The starting design is a nanobody that sits against a helical face of Immunity protein 7 from Listeria booriae.

Target: MLELHGWITVREPYEYDDDDDDFLDDIVKNVELMIQGFNWGSGILQLNYFNGIPTITIAIQSNRKTSEVSDVFELCEYLKINASGSYGLIYMHDDEDLEGNQNNFIAYILARGELRQEIDTYLSPCIPRIEK

Starting nanobody: QVQLVESGGGLVQAGGSLRLSCAASGSIASMNSVGWYRQAPGKQREVVATSWRAGVTIYADSVKGRFTISRDNDKNTVDLQMNNLKPEDTADYYCRARRLISPPGSDVYWGQGTQVTVSS

Backbone model:
Amino acid sequence: MLELHGWITVREPYEYDDDDDDFLDDIVKNVELMIQGFNWGSGILQLNYFNGIPTITIAIQSNRKTSEVSDVFELCEYLKINASGSYGLIYMHDDEDLEGNQNNFIAYILARGELRQEIDTYLSPCIPRIEK
Amino acid sequence: QVQLVESGGGLVQAGGSLRLSCAASGSIASMNSVGWYRQAPGKQREVVATSWRAGVTIYADSVKGRFTISRDNDKNTVDLQMNNLKPEDTADYYCRARRLISPPGSDVYWGQGTQVTVSS
């Protein structure tokens, strides 16, 4: 069982924090081309403008790990390099994880041209609930 | 493991053309991205062109319209056609391939580099 939920606000590199819409439009066009090329048959991978802000919405619910997870992190790699002002959060659990995270939710944080991961301390998908 | 070997570098006059080729010992088709980077003397390595698995090609602004990346999955090659070369294109050019294995972790492969010198 794999679930992934996330969002990314797309922004120009932070050192170009002005209103140059042409540069951001090029980034958005590239993201849209990547999404089209991935051609997801299920789940959500969409770029929409919310209040004029280009935002990627991501949702995967699957019985097993799929290429869609790889596609999400390809978008993150593109944004790290070409749109480092972008920020967002990807929250994932994979009960078949080969890196020892099968019992944890992982938060992947995109910010400032970096993608970090943190183990979530609030939710436990597989550990019995301890009474408080 | 995948090995990448670049070829096609050399000395060329400004306005000229070169074609760099990167031969891979393994499957290019399995890579999430393949591309070319360059490093000029005294500068940091920078991206030149990337071919992403989704069929998107991305170029640095400084080379748009002059350089073209192409890949041949059957021959396991990634080529960079460089036209209208300028002295500022002088650098060591490196082939890079990346495959995701465990997000955010990836296998990254680099070639040894090929020298391009553009004389004025």

Residues are numbered sequentially along each chain, without an antibody scheme. The binder's CDR2 loop covers the target's Met34, Phe38 and Tyr78, while CDR3 reaches across the target's Phe73 to strand residues Tyr108 and Leu115. Between them, the binder's Asn32, Arg53 and Arg98 meet an acidic stretch of target helix bearing Asp71, Glu74 and Glu77. All structures and outcomes here are computed, so experiments might tell a different story.

Round 1 changes tryptophan 52 to histidine and serine 102 to leucine. The tryptophan rests on the target's Met34, Glu74, Glu77 and Tyr78, and the serine on its Glu99. The pair is predicted to weaken binding sharply. No reliable pose emerges. Shrinking a central aromatic is a plausible cause, but either change could be responsible.

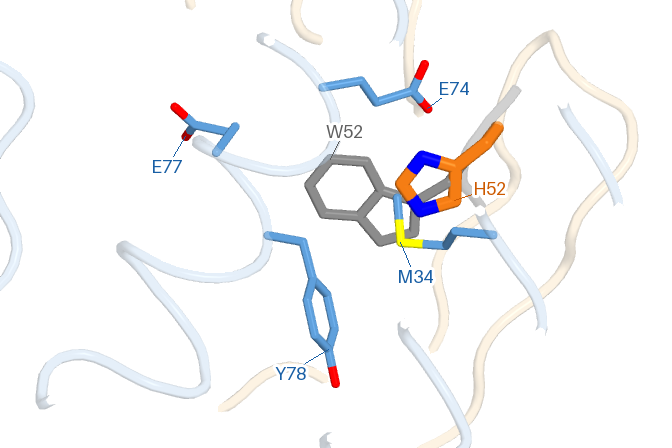
Tryptophan 52 to histidine, with the old side chain gray, the new one orange, and target Met34, Glu74, Glu77 and Tyr78 blue. Dashes in these pictures mark polar contacts in a single prediction; the text counts only contacts that most of the models share.

Round 2 changes arginine 53 to glycine, removing a salt bridge to the target's Asp71. The predicted consequence for complex formation is little difference. Glycine's backbone hydrogen-bonds to the target's Glu74, and neighboring contacts come and go, perhaps balancing out.

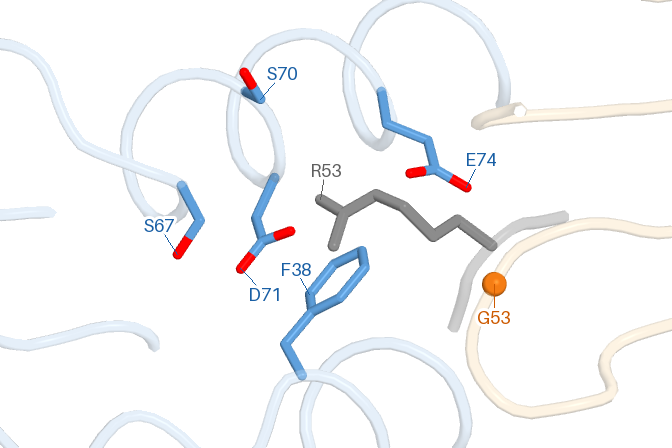
Arginine 53 to glycine, near target Phe38, Asp71 and Glu74.

Round 3 changes the same Asp71 partner, arginine 53, to asparagine. Modelled engagement of the target stays about level. The same backbone bond appears, suggesting that the salt bridge is dispensable in this setting. The starting design remains the current lead.

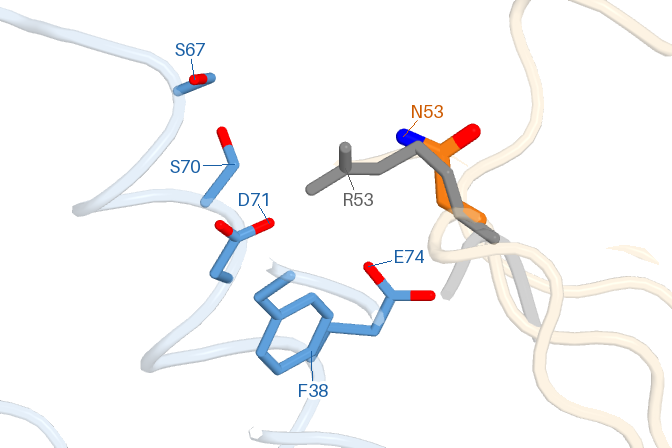
Arginine 53 to asparagine, near target Phe38, Asp71 and Glu74.

Round 4 changes serine 102 to histidine, where the binder touches the target's loop residue Glu99. Predicted recognition roughly equals that of the current lead, so serine stays. Histidine meets the same glutamate and finds no new partner.

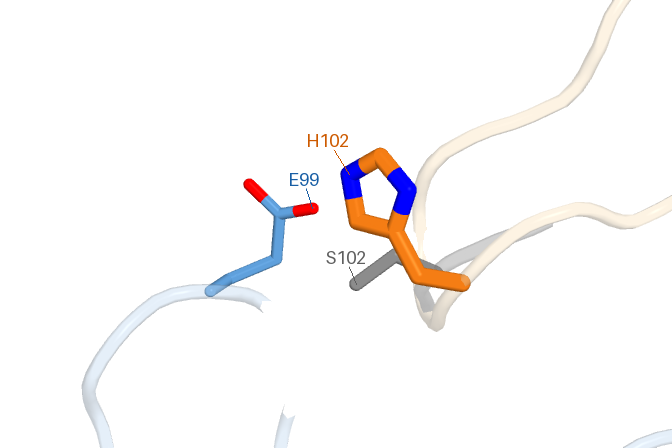
Serine 102 to histidine, beside target Glu99.

Round 5 changes proline 104 to leucine. The proline lies against the target's Tyr108 and Leu115. This change is predicted to strengthen binding, and the variant becomes the current lead. Leucine keeps both contacts and adds the target's Arg116 and Gln117. Its longer reach over the strand probably outweighs a salt bridge lost between binder Arg98 and target Glu77.

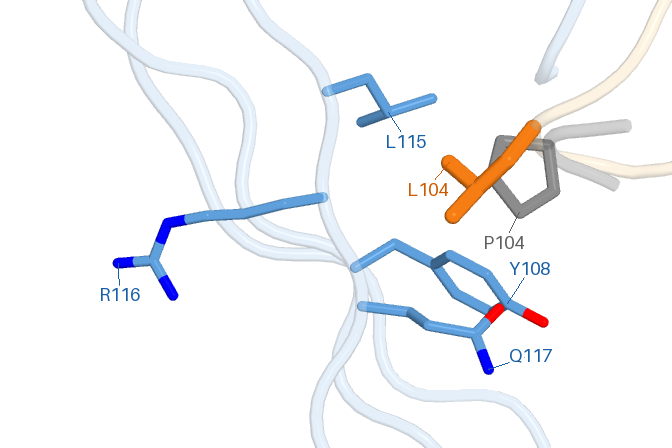
Proline 104 to leucine, with target Tyr108, Leu115, Arg116 and Gln117.

Round 6 changes serine 33 to lysine and leucine 104 to glutamate. The serine has no steady partner, while the leucine covers the target's strand patch. The computed effect on complex formation is a large loss. The binder cannot be placed with confidence. A charge against the target's Tyr108 and Leu115 may be costly, though the lysine could also be to blame.

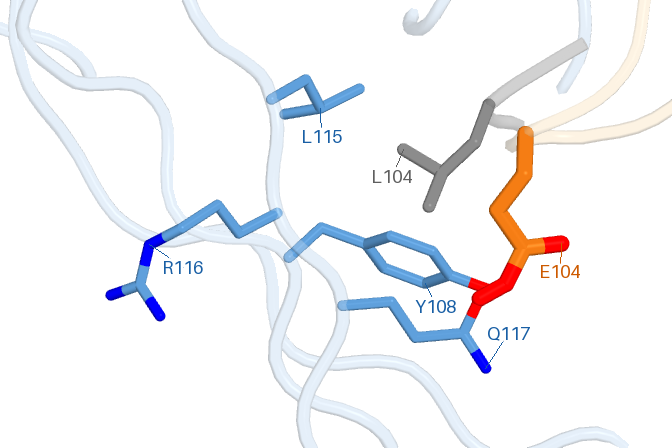
Leucine 104 to glutamate, with target Tyr108, Leu115, Arg116 and Gln117.

Round 7 changes alanine 54 to glutamine and valine 56 to glutamine. The alanine touches the target's Gly37 and Phe38, and the valine its Asn30, Leu33 and Met34. Predicted engagement falls steeply. Of those partners, only Phe38 and Asn30 remain. Long polar side chains seem a poor match for this largely nonpolar surface, although their separate effects are unknown.

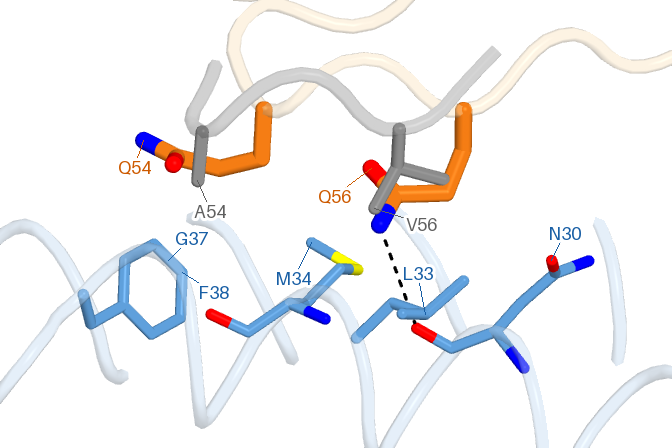
Alanine 54 and valine 56 to glutamine, with target Asn30, Leu33, Met34, Gly37 and Phe38.

Round 8 changes arginine 98 to lysine. In the current lead, the arginine leans on the target's Glu77 without a salt bridge. Predicted recognition is greatly improved, and the lysine is carried forward. It forms that bridge, perhaps because its compact charged tip fits better. The binder's Arg53 also gains contact with the target's Glu74, as does the backbone of Ala54, while a little packing is lost elsewhere.

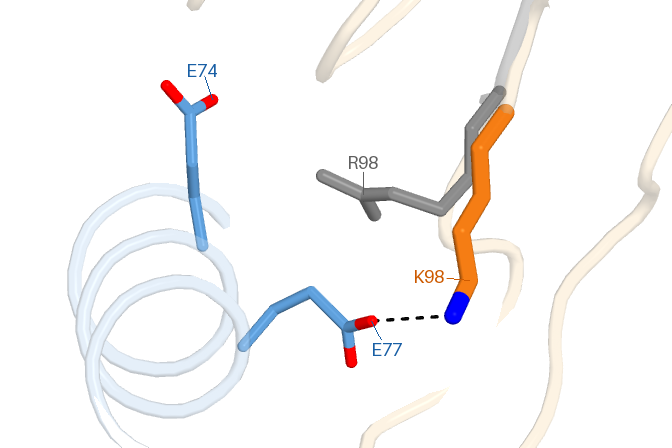
Arginine 98 to lysine, beside target Glu74 and Glu77.

Round 9 changes serine 33 to leucine and tryptophan 52 to tyrosine. The serine still lacks a steady contact, and the tryptophan lies against the target's Glu74, Glu77, Tyr78 and Ile81. Together they are predicted to strengthen binding, and both join the current lead. Leucine rests on the target's Glu77, while tyrosine meets its Met34 and Tyr78 and hydrogen-bonds to its Asn82. The two may share this surface more comfortably, but neither can be credited alone.

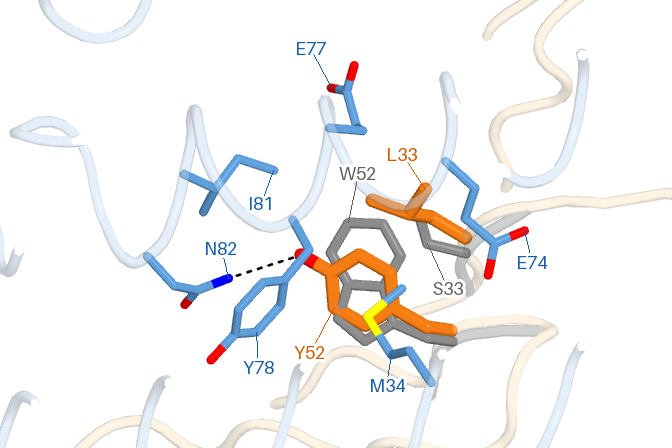
Tryptophan 52 to tyrosine and serine 33 to leucine, with target Met34, Glu77, Tyr78 and Asn82.

Round 10 changes leucine 100 to alanine, where the binder presses on the target's Phe73 and Glu74. The expected result for complex formation is a loss. Alanine reaches only Phe73, so it is probably too small to fill the space.

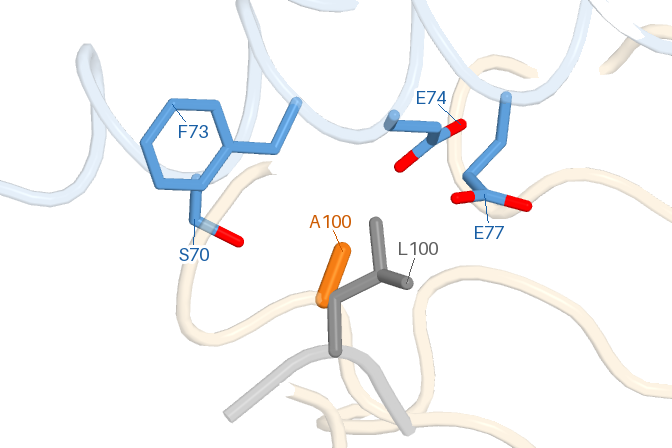
Leucine 100 to alanine, with target Ser70, Phe73, Glu74 and Glu77.

Round 11 changes leucine 100 to asparagine, against the same two target residues. Engagement wanes in the prediction. Asparagine only grazes them despite being close to leucine in size, which suggests that nonpolar character matters along with bulk.

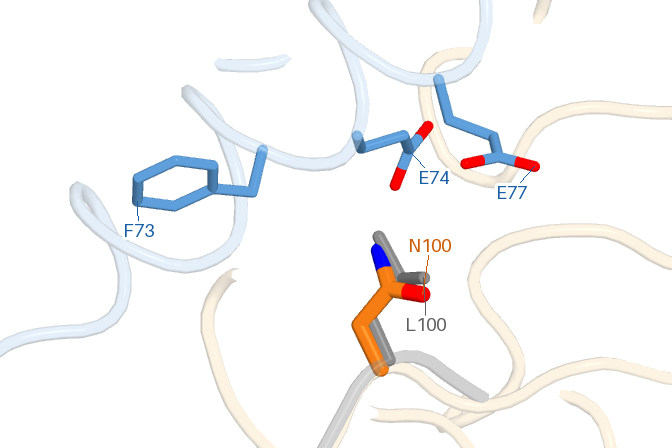
Leucine 100 to asparagine, with target Phe73, Glu74 and Glu77.

Round 12 changes arginine 53 to isoleucine. By now the arginine forms salt bridges with the target's Asp71 and Glu74, plus a backbone hydrogen bond to the latter. Predicted recognition is far poorer than in the current lead. Of these links, only the backbone bond survives. Arginine was replaceable earlier, but its added pairing with Glu74 may have made it more valuable.

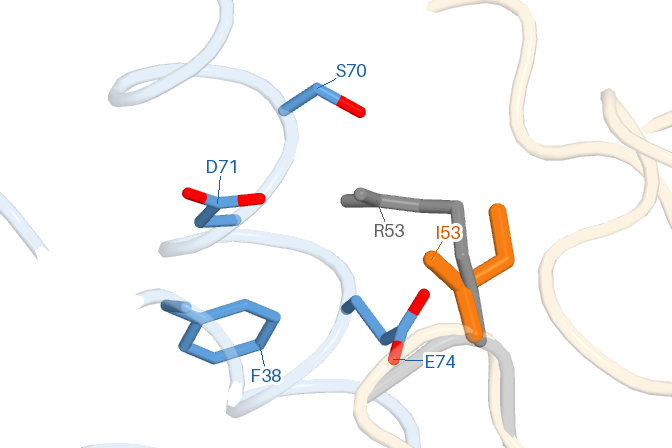
Arginine 53 to isoleucine, with target Phe38, Ser70, Asp71 and Glu74.

Round 13 changes tyrosine 52 to phenylalanine. The tyrosine sits on the target's Met34 and Tyr78 and hydrogen-bonds to its Asn82. This is predicted to leave binding about the same, and tyrosine stays. Phenylalanine loses the hydrogen bond but keeps the packing and adds the target's Glu77, while the binder's Val56 and Ile58 gain contacts. The hydroxyl appears optional, or extra packing makes up for it.

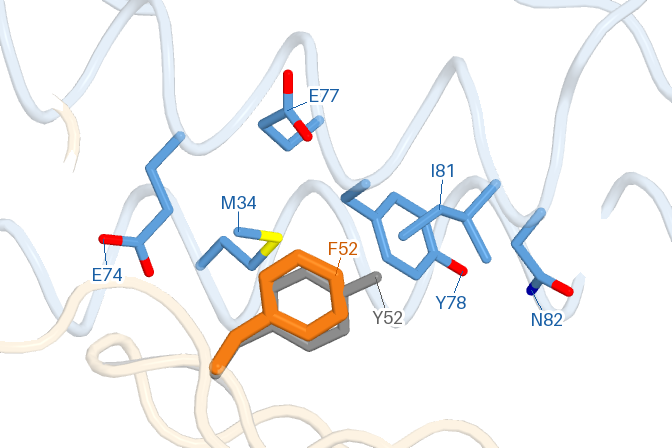
Tyrosine 52 to phenylalanine, with target Met34, Glu77, Tyr78 and Asn82.

Round 14 changes asparagine 32 to tyrosine. The asparagine hydrogen-bonds to the target's Ser70 and Glu74. For complex formation, the prediction is a loss. Tyrosine still touches Glu74 but bonds to the target's Glu77 instead, and the binder's Leu33, Tyr52 and Arg53 all give up contacts. The large ring probably unsettles its neighbors.

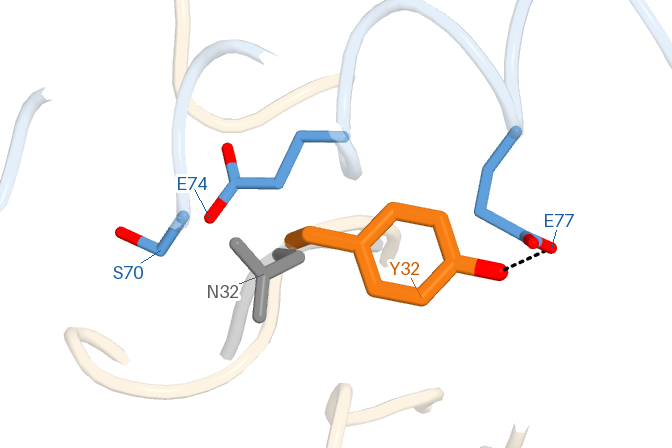
Asparagine 32 to tyrosine, with target Ser70, Glu74 and Glu77.

Round 15 changes arginine 53 to tyrosine, replacing the charged partner of the target's Asp71 and Glu74. Modelled engagement weakens. Tyrosine keeps the backbone bond and leans on the target's Phe38, but makes no salt bridges. That aromatic contact may explain why it costs less than isoleucine.

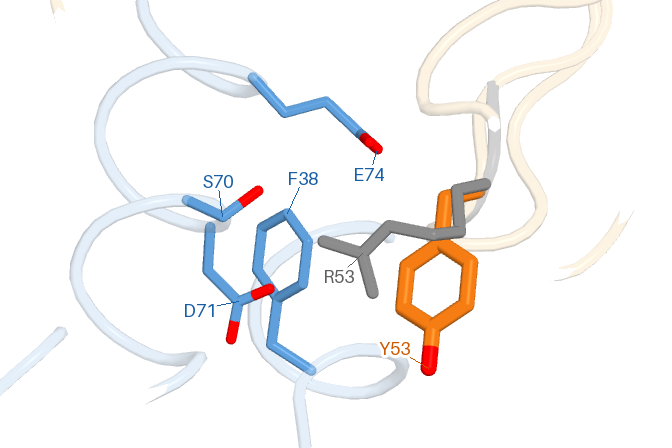
Arginine 53 to tyrosine, with target Phe38, Ser70, Asp71 and Glu74.

Round 16 changes alanine 54 to aspartate and leucine 104 back to proline. The alanine nestles against the target's Met34 and Phe38, with a backbone bond to its Glu74, and the leucine spans the strand patch. Predicted recognition is much poorer than in the current lead. There is no dependable pose to inspect. Proline was the less favored residue in round 5, and aspartate may be repelled by Glu74, but their shares cannot be separated.

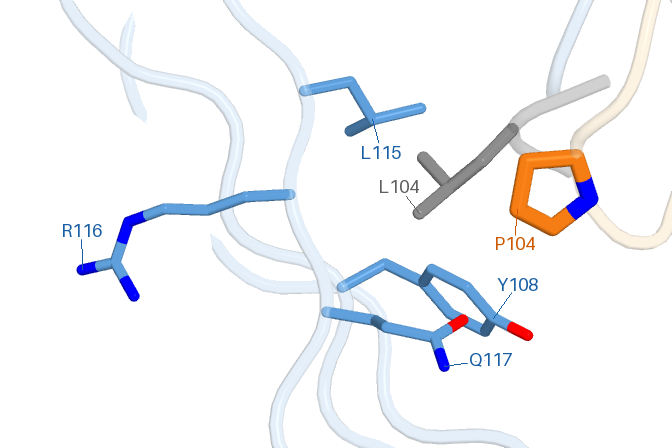
Leucine 104 to proline, laid onto the earlier design's pose, with target Tyr108, Leu115, Arg116 and Gln117.

Round 17 changes the binder's leucine 33 to arginine, where it rests on the target's Glu77. The change is predicted to weaken binding. Yet arginine forms a salt bridge with that glutamate and reaches the target's Ile81, while the binder's Val56 loses touch with the target's Leu33. These contacts do not readily explain the result.

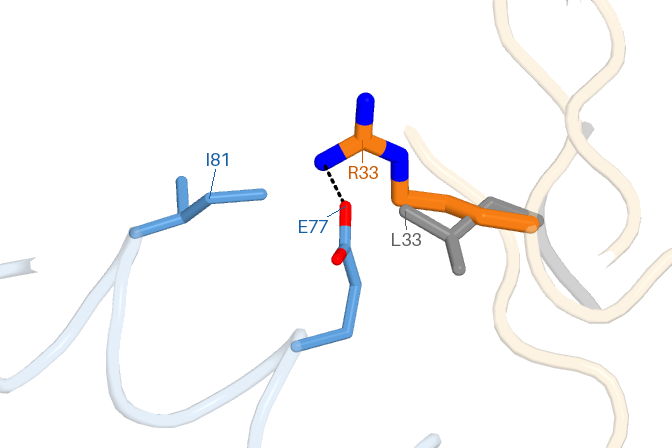
Leucine 33 to arginine, beside target Glu77 and Ile81.

The best design overall is the one from round 9, predicted to bind far better than the start, with a confidently modelled interface. It carries serine 33 to leucine, tryptophan 52 to tyrosine, arginine 98 to lysine and proline 104 to leucine.

Final nanobody: QVQLVESGGGLVQAGGSLRLSCAASGSIASMNLVGWYRQAPGKQREVVATSYRAGVTIYADSVKGRFTISRDNDKNTVDLQMNNLKPEDTADYYCRAKRLISPLGSDVYWGQGTQVTVSS

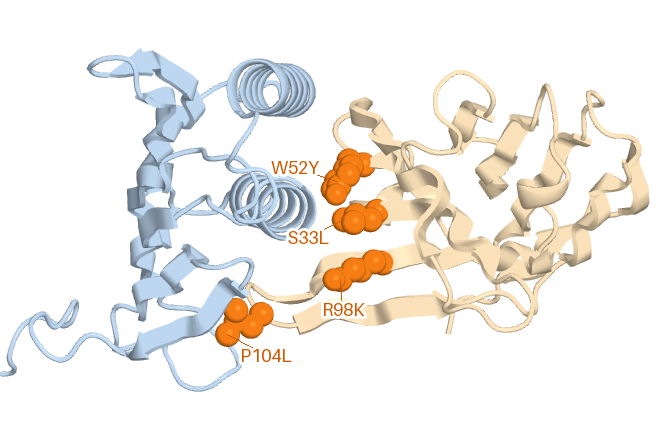
The final complex, with the target pale blue, the binder pale orange, and side chains that differ from the start as orange spheres.

The predictions favor a binder that meets this target's acidic helix with well-placed positive charge and packs on either side of it. On the binder, that means lysine at 98, arginine at 53 once the other changes are in place, and a small hydrogen-bonding asparagine at 32. For packing, they favor tyrosine or phenylalanine at 52 alongside leucine at 33, compact nonpolar residues at 54 and 56, leucine at 100 against the target's Phe73, and leucine at 104 across its strands.

They disfavor a small or polar residue at 100, a bulky ring at 32, and giving up the charge at 53 once it pairs with both acids. Histidine at 52, glutamines at 54 and 56, and acids at 54 or 104 are suspect, though tried only in paired changes. Extra positive charge is no sure gain either: at 33, the predictions prefer leucine even over an arginine that forms a salt bridge.